# Substitutions in an antibody Fv against the peptide chaperone PqqD

The target, PqqD from Alphaproteobacteria: MSAVPRFKRGVKFRFDTVRDVWIILAPEKLFMPDEIAVEILKLVDGARTTDSIVDDLACRFDAPRETIANDVVAVLEDLSLRGAIQL

The starting Fv: VH: EVQLVESGGGLVKPGGSLRLSCAASGFTFSLSIMHWVRQAPGKGLEWVSSISGVAGRTYYADSVKGRFTISRDNSGNSLFLQMNSLRVEDTAVYYCARKPRFVVEISPDDYFFNWGQGTLVTVSS VL: QSVLTQTPSASGTPGQRVTISCSGSRSERGYLSVYWFQQFPGAAPQLLIYRNRPRPSGVPARFSGSKSDTSASLAISGLRSEDEAHYYCAAYVISRREFVFGGGTKVTVL

The predicted pose of the binder on its target:
Amino acid sequence: MSAVPRFKRGVKFRFDTVRDVWIILAPEKLFMPDEIAVEILKLVDGARTTDSIVDDLACRFDAPRETIANDVVAVLEDLSLRGAIQL
Amino acid sequence: EVQLVESGGGLVKPGGSLRLSCAASGFTFSLSIMHWVRQAPGKGLEWVSSISGVAGRTYYADSVKGRFTISRDNSGNSLFLQMNSLRVEDTAVYYCARKPRFVVEISPDDYFFNWGQGTLVTVSS
Amino acid sequence: QSVLTQTPSASGTPGQRVTISCSGSRSERGYLSVYWFQQFPGAAPQLLIYRNRPRPSGVPARFSGSKSDTSASLAISGLRSEDEAHYYCAAYVISRREFVFGGGTKVTVL
Repeated sequence: MSAVPRFKRGVKFRFDTVRDVWIILAPEKLFMPDEIAVEILKLVDGARTTDSIVDDLACRFDAPRETIANDVVAVLEDLSLRGAIQL
Repeated sequence: EVQLVESGGGLVKPGGSLRLSCAASGFTFSLSIMHWVRQAPGKGLEWVSSISGVAGRTYYADSVKGRFTISRDNSGNSLFLQMNSLRVEDTAVYYCARKPRFVVEISPDDYFFNWGQGTLVTVSS
Repeated sequence: QSVLTQTPSASGTPGQRVTISCSGSRSERGYLSVYWFQQFPGAAPQLLIYRNRPRPSGVPARFSGSKSDTSASLAISGLRSEDEAHYYCAAYVISRREFVFGGGTKVTVL
């Protein structure tokens, strides 16, 4: 969990005021992440390690670290496979 | 369109077992968190169990822990609930439910939470 | 097992506004957003409001959701006889990895 995740070139994570939800804009696709994925993606800045992201969320949500880590890893790996995030 | 079709309900005696199935279509099944939610006759909705898509991590309500096992077959687009040691209080309509992690199309109807029509489990002597 | 408290019943005449409340503990930092479901007798629940306010396509604008730090509300303006149903709030609780449902509100159209 030492990887430093970052959005790939041409991918934006932003709030869509028309839909009132966060979106991931990629060159030929749009993703609407769920509530947990949104909170994870807010911490993807190309500087924080995956470990640091897990620590922040576990503290903020007062949740077992292992539980948060599983979600963070699952979300980031999924988005890496979809071509949105580089690990 | 998203479709969730439950099956496997029926009449069973206390202590018995049933296996529920939910056939899914119209979405990328492996990317959705899947749930079982039940409703006893005349009562409210009660969450039973969940399974994540990627890691297959499972979660159970205390009332069913140790007796029920949720599973999924991502290649067959199917969700299952193995129910053992059934009790009268397990009598309910069991719903398959979907909560997507990511919505890959811009469709308001597909954002959040889809329900099947339910399958009735009756636990009675 | 429910950690969300709902108004147990509400009623109004056609054209009136009905408001349903849903509340949880302020200290529950594990949930982020509230969903509302409508359920007619003998039918599965249907999504009415997601993530506090937005409506899926096909849900009439007379349904509106709101949320504060301590509670959420569903309002039905211009009440119609077809709105007679049970309404459930739910929240996703991160620490428990589950949807937690309210006890439901029966809305009666007089």

The site spans a target strand and adjoining residues from Lys29 to Ala37, plus a helical face including Thr67, Asp71 and Leu79. Numbering is sequential along each chain, not a standard antibody scheme. All structures and binding changes here are computed predictions, not observations. Each variant is compared with the parent sequence, the best design so far.

## Heavy-chain Lys99Thr and Phe102Leu

Q: In CDR-H3, Lys99 salt-bridges target Asp34 and Glu35, while Phe102 rests against target Pro33, Ala37, Asp78 and Leu79. Are these substitutions deleterious to predicted binding?

A: Yes, deleterious, and no reliable pose emerges. Lost charge pairing may be responsible, but the substitutions are not separated.

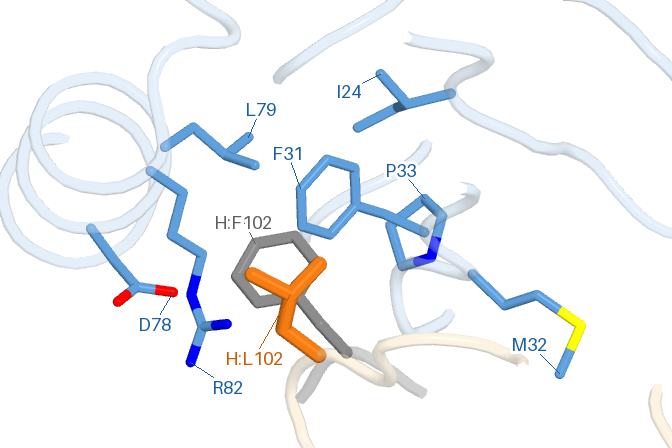
Heavy-chain Phe102Leu near target Pro33, Asp78 and Leu79, with the old side chain gray, the new orange and the target blue. Each close-up shows one of several predicted models, with close polar atoms joined by dashes; the text follows the consensus of the predictions, so the two can differ.

## Heavy-chain Ala55Ser

Q: Ala55, in CDR-H2, makes no persistent target contact. Can you tell me if serine compromises binding?

A: Yes, predicted binding is compromised, and the pose becomes uncertain. The contacts do not explain why.

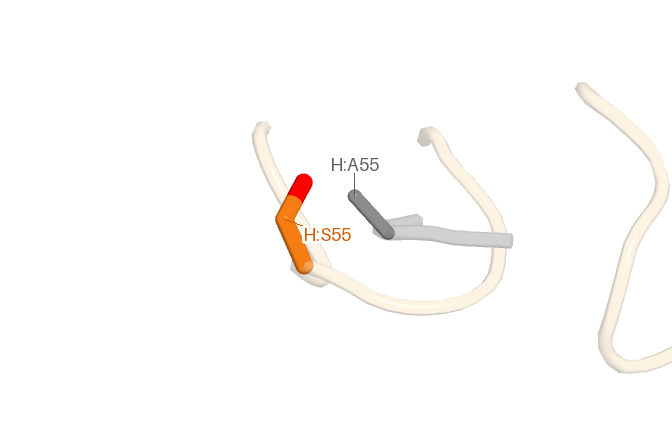
Heavy-chain Ala55Ser, with no target residue near enough to draw.

## Heavy-chain Lys99Phe and light-chain Tyr35Lys

Q: Lys99 pairs with target Asp34 and Glu35, and Tyr35 of CDR-L1 hydrogen-bonds to that glutamate. How's predicted binding affected?

A: Negatively, with no dependable pose. The new light-chain lysine apparently cannot make up for removing both partners of this acidic patch.

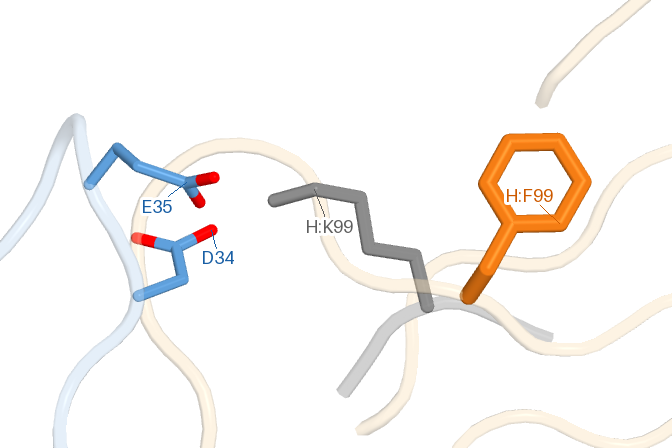
Heavy-chain Lys99Phe, laid onto the parent's pose, beside target Asp34 and Glu35.

## Heavy-chain Phe102Ile

Q: Phe102 lies against target Pro33, Ala37, Asp78 and Leu79. Is my colleague right that the isoleucine variant binds more poorly?

A: No, predicted binding is comparable, and the parent stays. Ile102 touches target Phe31, Pro33, Leu79 and Arg82, its backbone hydrogen-bonding to the last. A branched hydrophobe seems an adequate replacement for the ring.

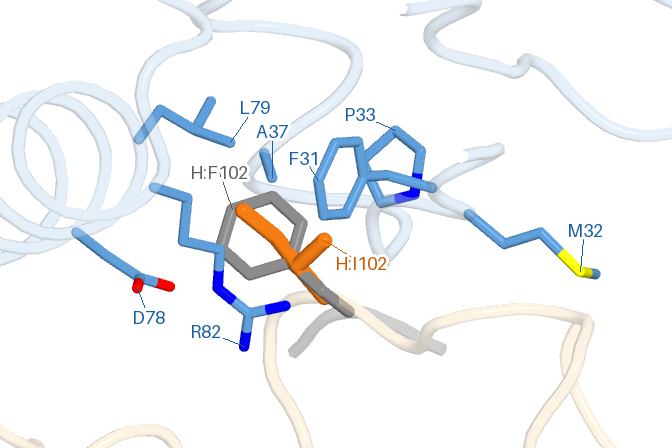
Heavy-chain Phe102Ile among target Phe31, Pro33, Leu79 and Arg82.

## Heavy-chain Pro100Lys and Ile106Gly

Q: In CDR-H3, Pro100 grazes target Asp34, and Ile106 contacts target Leu30 and Met32. How do these substitutions alter the interaction?

A: The predicted interaction is greatly enhanced, and this variant becomes the parent. Lys100 only grazes Asp34, and Gly106 has no lasting contact. However, heavy-chain Val104 and Phe112 gain target Lys29 and Pro33, respectively, and heavy-chain Arg57 pairs with target Glu66, while light-chain Ser33 and Arg51 lose hydrogen bonds. Removing proline and adding glycine may let the loop settle better; neither can be credited alone.

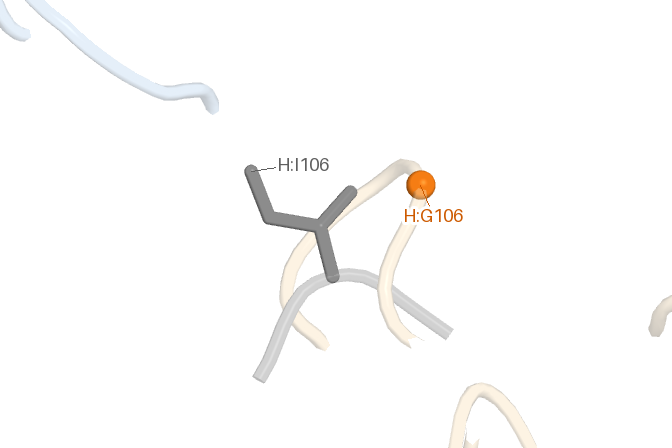
Heavy-chain Ile106Gly, with the earlier binder laid onto the variant's pose and no target residue near enough to draw.

## Heavy-chain Phe102Ile alongside Lys100 and Gly106

Q: Phe102 now touches target Pro33, Ala37, Val75, Asp78 and Leu79. Is isoleucine enhancing, neutral or detrimental for predicted affinity?

A: Enhancing, and it is carried forward. Ile102 nestles against target Phe31, Pro33 and Leu79. Heavy-chain Tyr59 gains a hydrogen bond to target Thr67, and heavy-chain Arg101 meets target Asp71, though the Arg57 salt bridge goes. Since this substitution is neutral earlier, its benefit probably depends on the altered loop.

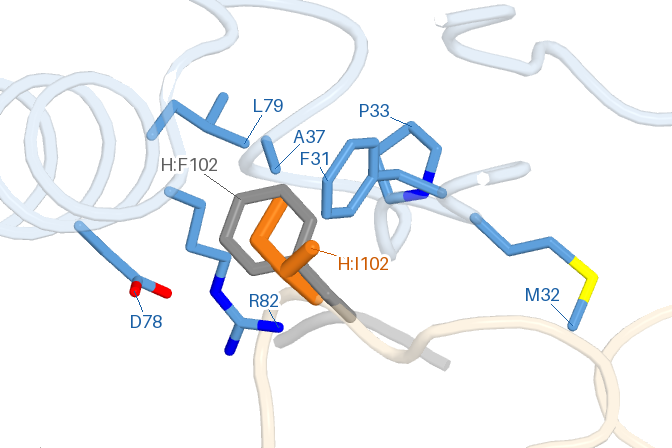
Heavy-chain Phe102Ile beside target Phe31, Pro33 and Leu79.

## Light-chain Arg51Ser

Q: Arg51, in CDR-L2, leans on target Val21. Is serine deleterious to predicted binding?

A: Yes. Ser51 merely brushes target Glu35, and the newly gained Thr67 hydrogen bond and Asp71 packing disappear. A long cationic side chain may suit this acidic neighborhood better.

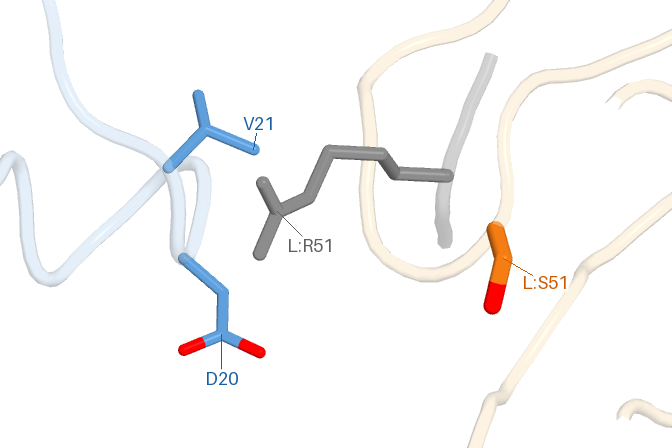
Light-chain Arg51Ser near target Asp20 and Val21.

## Heavy-chain Arg101Gly

Q: Arg101, in CDR-H3, bonds backbone to backbone with target Asp34, touches target Val75 and salt-bridges target Asp71. Does glycine compromise binding?

A: Yes, predicted binding is severely compromised, and the pose changes. Gly101 retains only a backbone hydrogen bond to Asp34, suggesting that arginine's side chain anchors the loop.

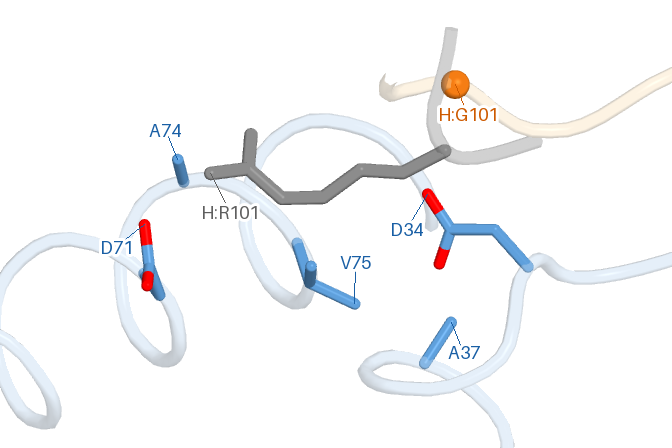
Heavy-chain Arg101Gly near target Asp34, Asp71 and Val75.

## Heavy-chain Leu31Val and Gly53Ser

Q: Neither Leu31 in CDR-H1 nor Gly53 in CDR-H2 consistently touches the target. How's predicted binding affected?

A: Negatively. Val31 skims target Leu81, Ser53 skims target Ala74, and heavy-chain Arg57 regains target Glu66. These contacts leave the decline unexplained.

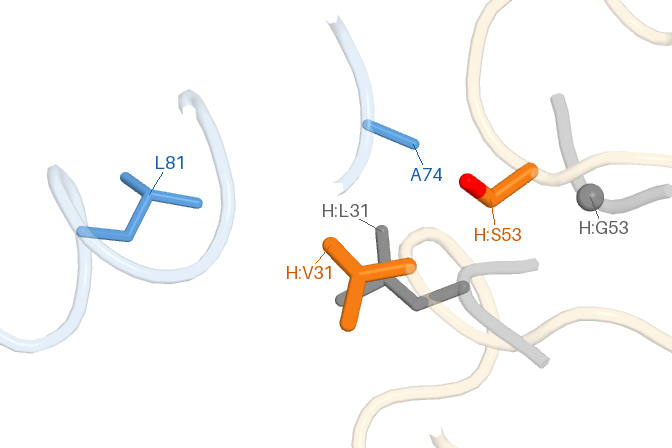
Heavy-chain Leu31Val and Gly53Ser near target Leu81 and Ala74.

## Heavy-chain Phe112Lys and light-chain Arg29Leu

Q: Phe112 of CDR-H3 covers target Met32, Pro33 and Asp34; Arg29 of CDR-L1 salt-bridges target Glu39. My colleague expects this variant to bind more poorly. Do you agree?

A: Yes, predicted binding is far poorer, with no trustworthy pose. Lysine probably fits badly against methionine and proline, though the lost salt bridge could contribute.

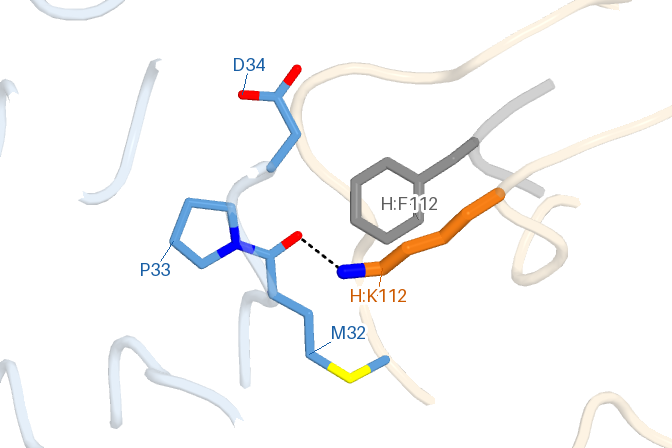
Heavy-chain Phe112Lys beside target Met32, Pro33 and Asp34.

## Heavy-chain Arg101Tyr and light-chain Pro54Leu

Q: Arg101 links target Asp34, Asp71 and Val75, while Pro54 of CDR-L2 touches target Val21 and Met32. How does the interaction change?

A: The predicted interaction is sharply diminished. Tyr101 keeps the backbone bond, adds target Ile36 and Ala74, and hydrogen-bonds to Asp71; Leu54 retains only Val21. Extra packing may not replace arginine's charge, although Pro54Leu could share the blame.

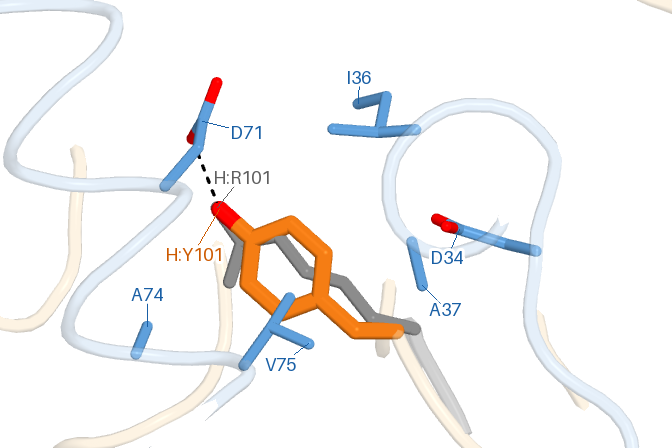
Heavy-chain Arg101Tyr among target Asp34, Ile36, Asp71 and Val75.

## Heavy-chain Gly53Ser and Arg57Leu

Q: In CDR-H2, Gly53 has no stable contact, and Arg57 brushes target Glu66 and Thr67. Is this pair enhancing, neutral or detrimental for predicted affinity?

A: Enhancing, and both substitutions enter the parent. Ser53 makes a backbone hydrogen bond with target Asn70, and Leu57 lies against Glu66, perhaps seating the loop more snugly on the helix. Gly53Ser also occurs in a poorer variant, so its own contribution is uncertain.

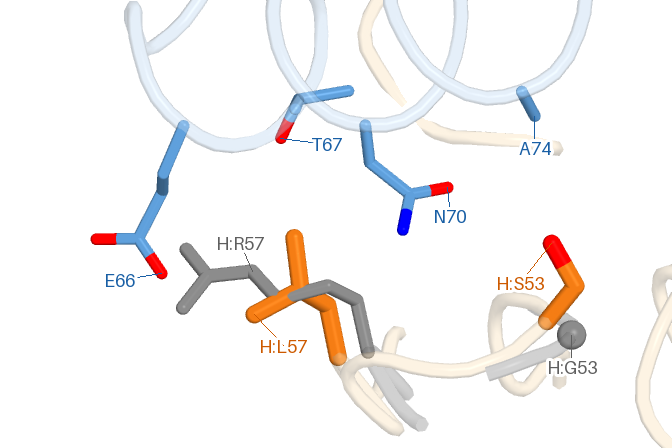
Heavy-chain Arg57Leu and Gly53Ser near target Glu66, Thr67 and Asn70.

## Heavy-chain Tyr59His and Lys99Asp

Q: Tyr59 of CDR-H2 hydrogen-bonds to target Thr67, and Lys99 pairs with target Asp34. Are these substitutions deleterious to predicted binding?

A: Yes, strongly, and no convincing pose remains. Aspartate would likely repel the acidic patch, and histidine may fall short of Thr67.

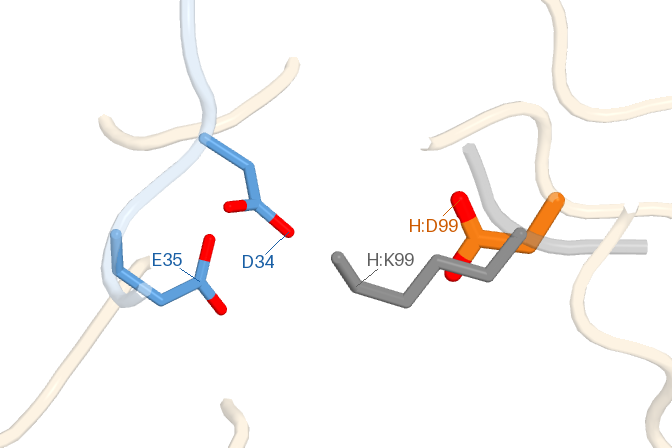
Heavy-chain Lys99Asp, laid onto the parent's pose, beside target Asp34 and Glu35.

## Light-chain Pro54Trp and Ile94Val

Q: Pro54 now touches target Arg19, and Ile94 of CDR-L3 contacts target Glu35, Ile36 and Phe61. Can you tell me if this pair compromises binding?

A: Yes, predicted binding is compromised. Trp54 meets target Met32 instead, and the shorter Val94 loses Glu35. Either reduced packing or the loss of proline's rigidity could be responsible.

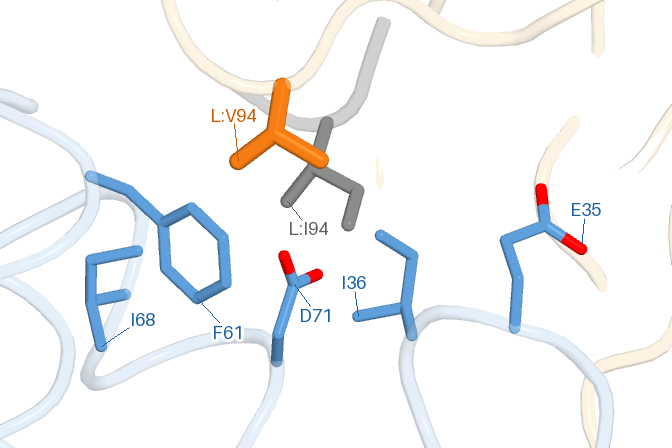
Light-chain Ile94Val beside target Glu35, Ile36 and Phe61.

## Light-chain Tyr50Lys

Q: Framework Tyr50 hydrogen-bonds to the backbone of target Glu35. How's predicted binding affected by lysine?

A: Negatively. Lys50 hardly reaches target Asp34 and Glu35, and light-chain Arg97 loses its salt bridge to target Asp71. A well-placed hydroxyl seems more useful than a loosely placed charge.

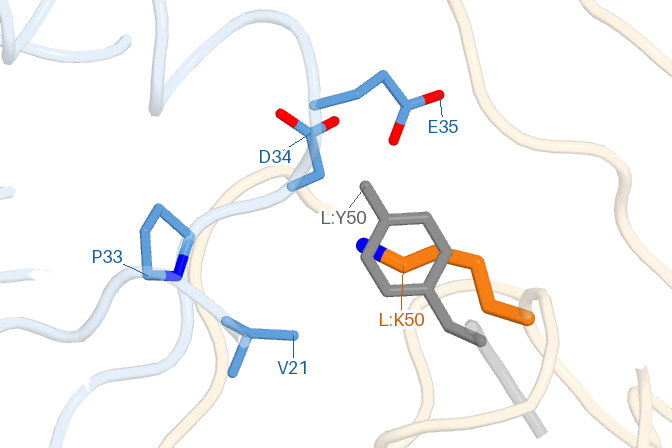
Light-chain Tyr50Lys near target Asp34 and Glu35.

## Light-chain Ser33Gly and Tyr92His

Q: Ser33 of CDR-L1 grazes target Glu35, and Tyr92 of CDR-L3 presses against it. Is my colleague right to expect poorer binding?

A: No, predicted binding is comparable; the parent stays. Gly33 still grazes Glu35, His92 brushes target Ile36, and heavy-chain Arg101 gains a salt bridge to target Asp34. The original contacts may be dispensable, or their loss offset.

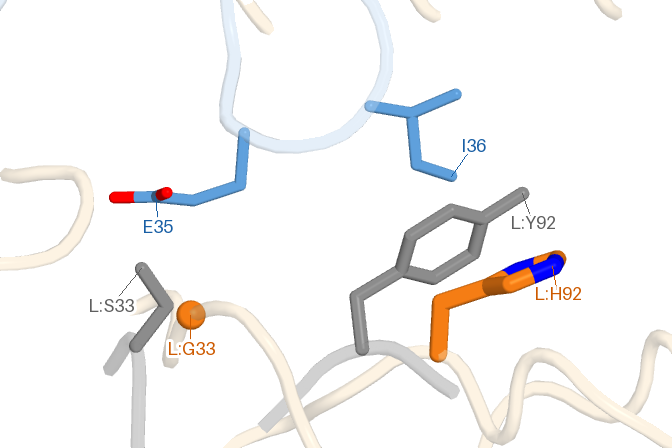
Light-chain Tyr92His and Ser33Gly near target Glu35 and Ile36.

## Light-chain Arg29Val and Arg97Tyr

Q: Arg29 now touches target Phe61. Arg97 of CDR-L3 hydrogen-bonds to target Asn70 and the Thr67 backbone, and salt-bridges target Asp71. How does the interaction change?

A: The predicted interaction is essentially unaltered, so the parent stays. Val29 loses steady contact, but Tyr97 keeps the Thr67 bond and hydrogen-bonds to Asp71. A neutral donor apparently suffices here.

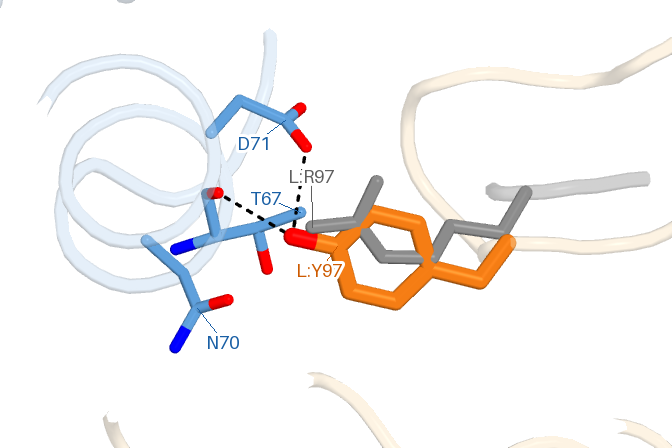
Light-chain Arg97Tyr beside target Thr67, Asn70 and Asp71.

## Heavy-chain Phe112Ile

Q: Phe112 lies across target Met32, Pro33 and Asp34. Is isoleucine enhancing, neutral or detrimental for predicted affinity?

A: Highly detrimental. Ile112 makes no sustained contact, the pose shifts, and heavy-chain Leu57 and Tyr59 lose their grip on target Glu66 and Thr67. Hydrophobicity alone seems insufficient without the ring's reach and flat face.

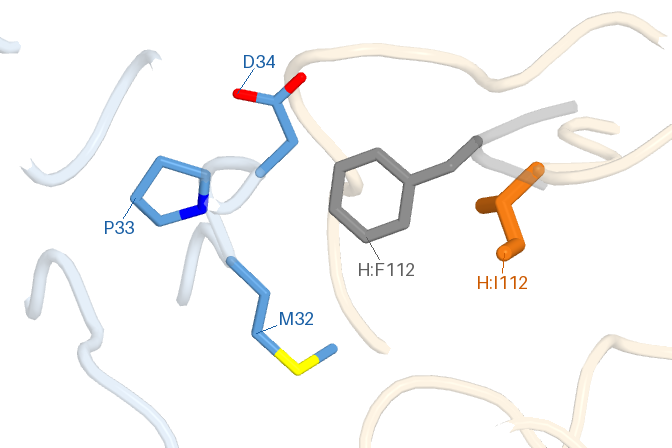
Heavy-chain Phe112Ile near target Met32, Pro33 and Asp34.

## The resulting design

The best design carries heavy-chain Gly53Ser, Arg57Leu, Pro100Lys, Phe102Ile and Ile106Gly. Its modelled interface is confident, and its predicted binding far exceeds the starting design's.

Its sequence: VH: EVQLVESGGGLVKPGGSLRLSCAASGFTFSLSIMHWVRQAPGKGLEWVSSISSVAGLTYYADSVKGRFTISRDNSGNSLFLQMNSLRVEDTAVYYCARKKRIVVEGSPDDYFFNWGQGTLVTVSS VL: QSVLTQTPSASGTPGQRVTISCSGSRSERGYLSVYWFQQFPGAAPQLLIYRNRPRPSGVPARFSGSKSDTSASLAISGLRSEDEAHYYCAAYVISRREFVFGGGTKVTVL

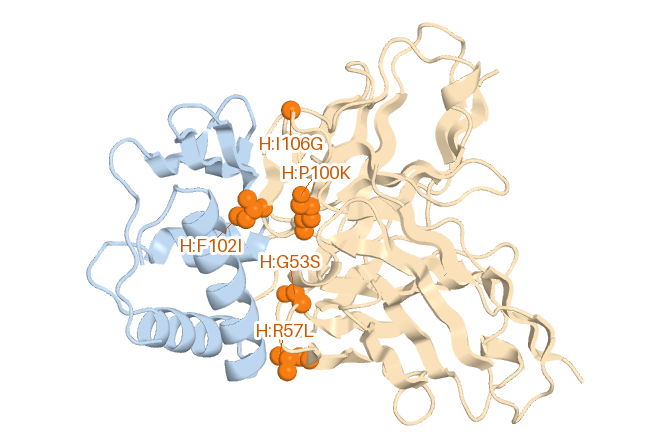
The final complex, with the target pale blue, the binder pale orange and substituted side chains as orange spheres.

## What this target wants

The predictions favor a CDR-H3 whose backbone pairs with target Leu30, Met32 and Asp34, with Lys100 and Gly106 together in the loop. Heavy-chain Arg101 supplies a long cation for target Asp71, Phe112 an aromatic face for target Met32 and Pro33, and Ile102 a branched hydrophobe for target Phe31 and Leu79. Heavy-chain Lys99 pairs with target Asp34, and every variant replacing it loses a reliable pose, though always alongside another substitution.

Around this core, the predictions favor heavy-chain Ser53 with Leu57 against the target helix, and tyrosine hydrogen bonds from heavy-chain position 59 and light-chain positions 35 and 50. Light-chain positions 29, 33, 92 and 97 appear more tolerant. The changes to avoid are removing the charges at heavy-chain 99 and 101 or the ring at 112, introducing heavy-chain Ala55Ser, shortening light-chain Arg51, and trading light-chain Tyr50 for lysine.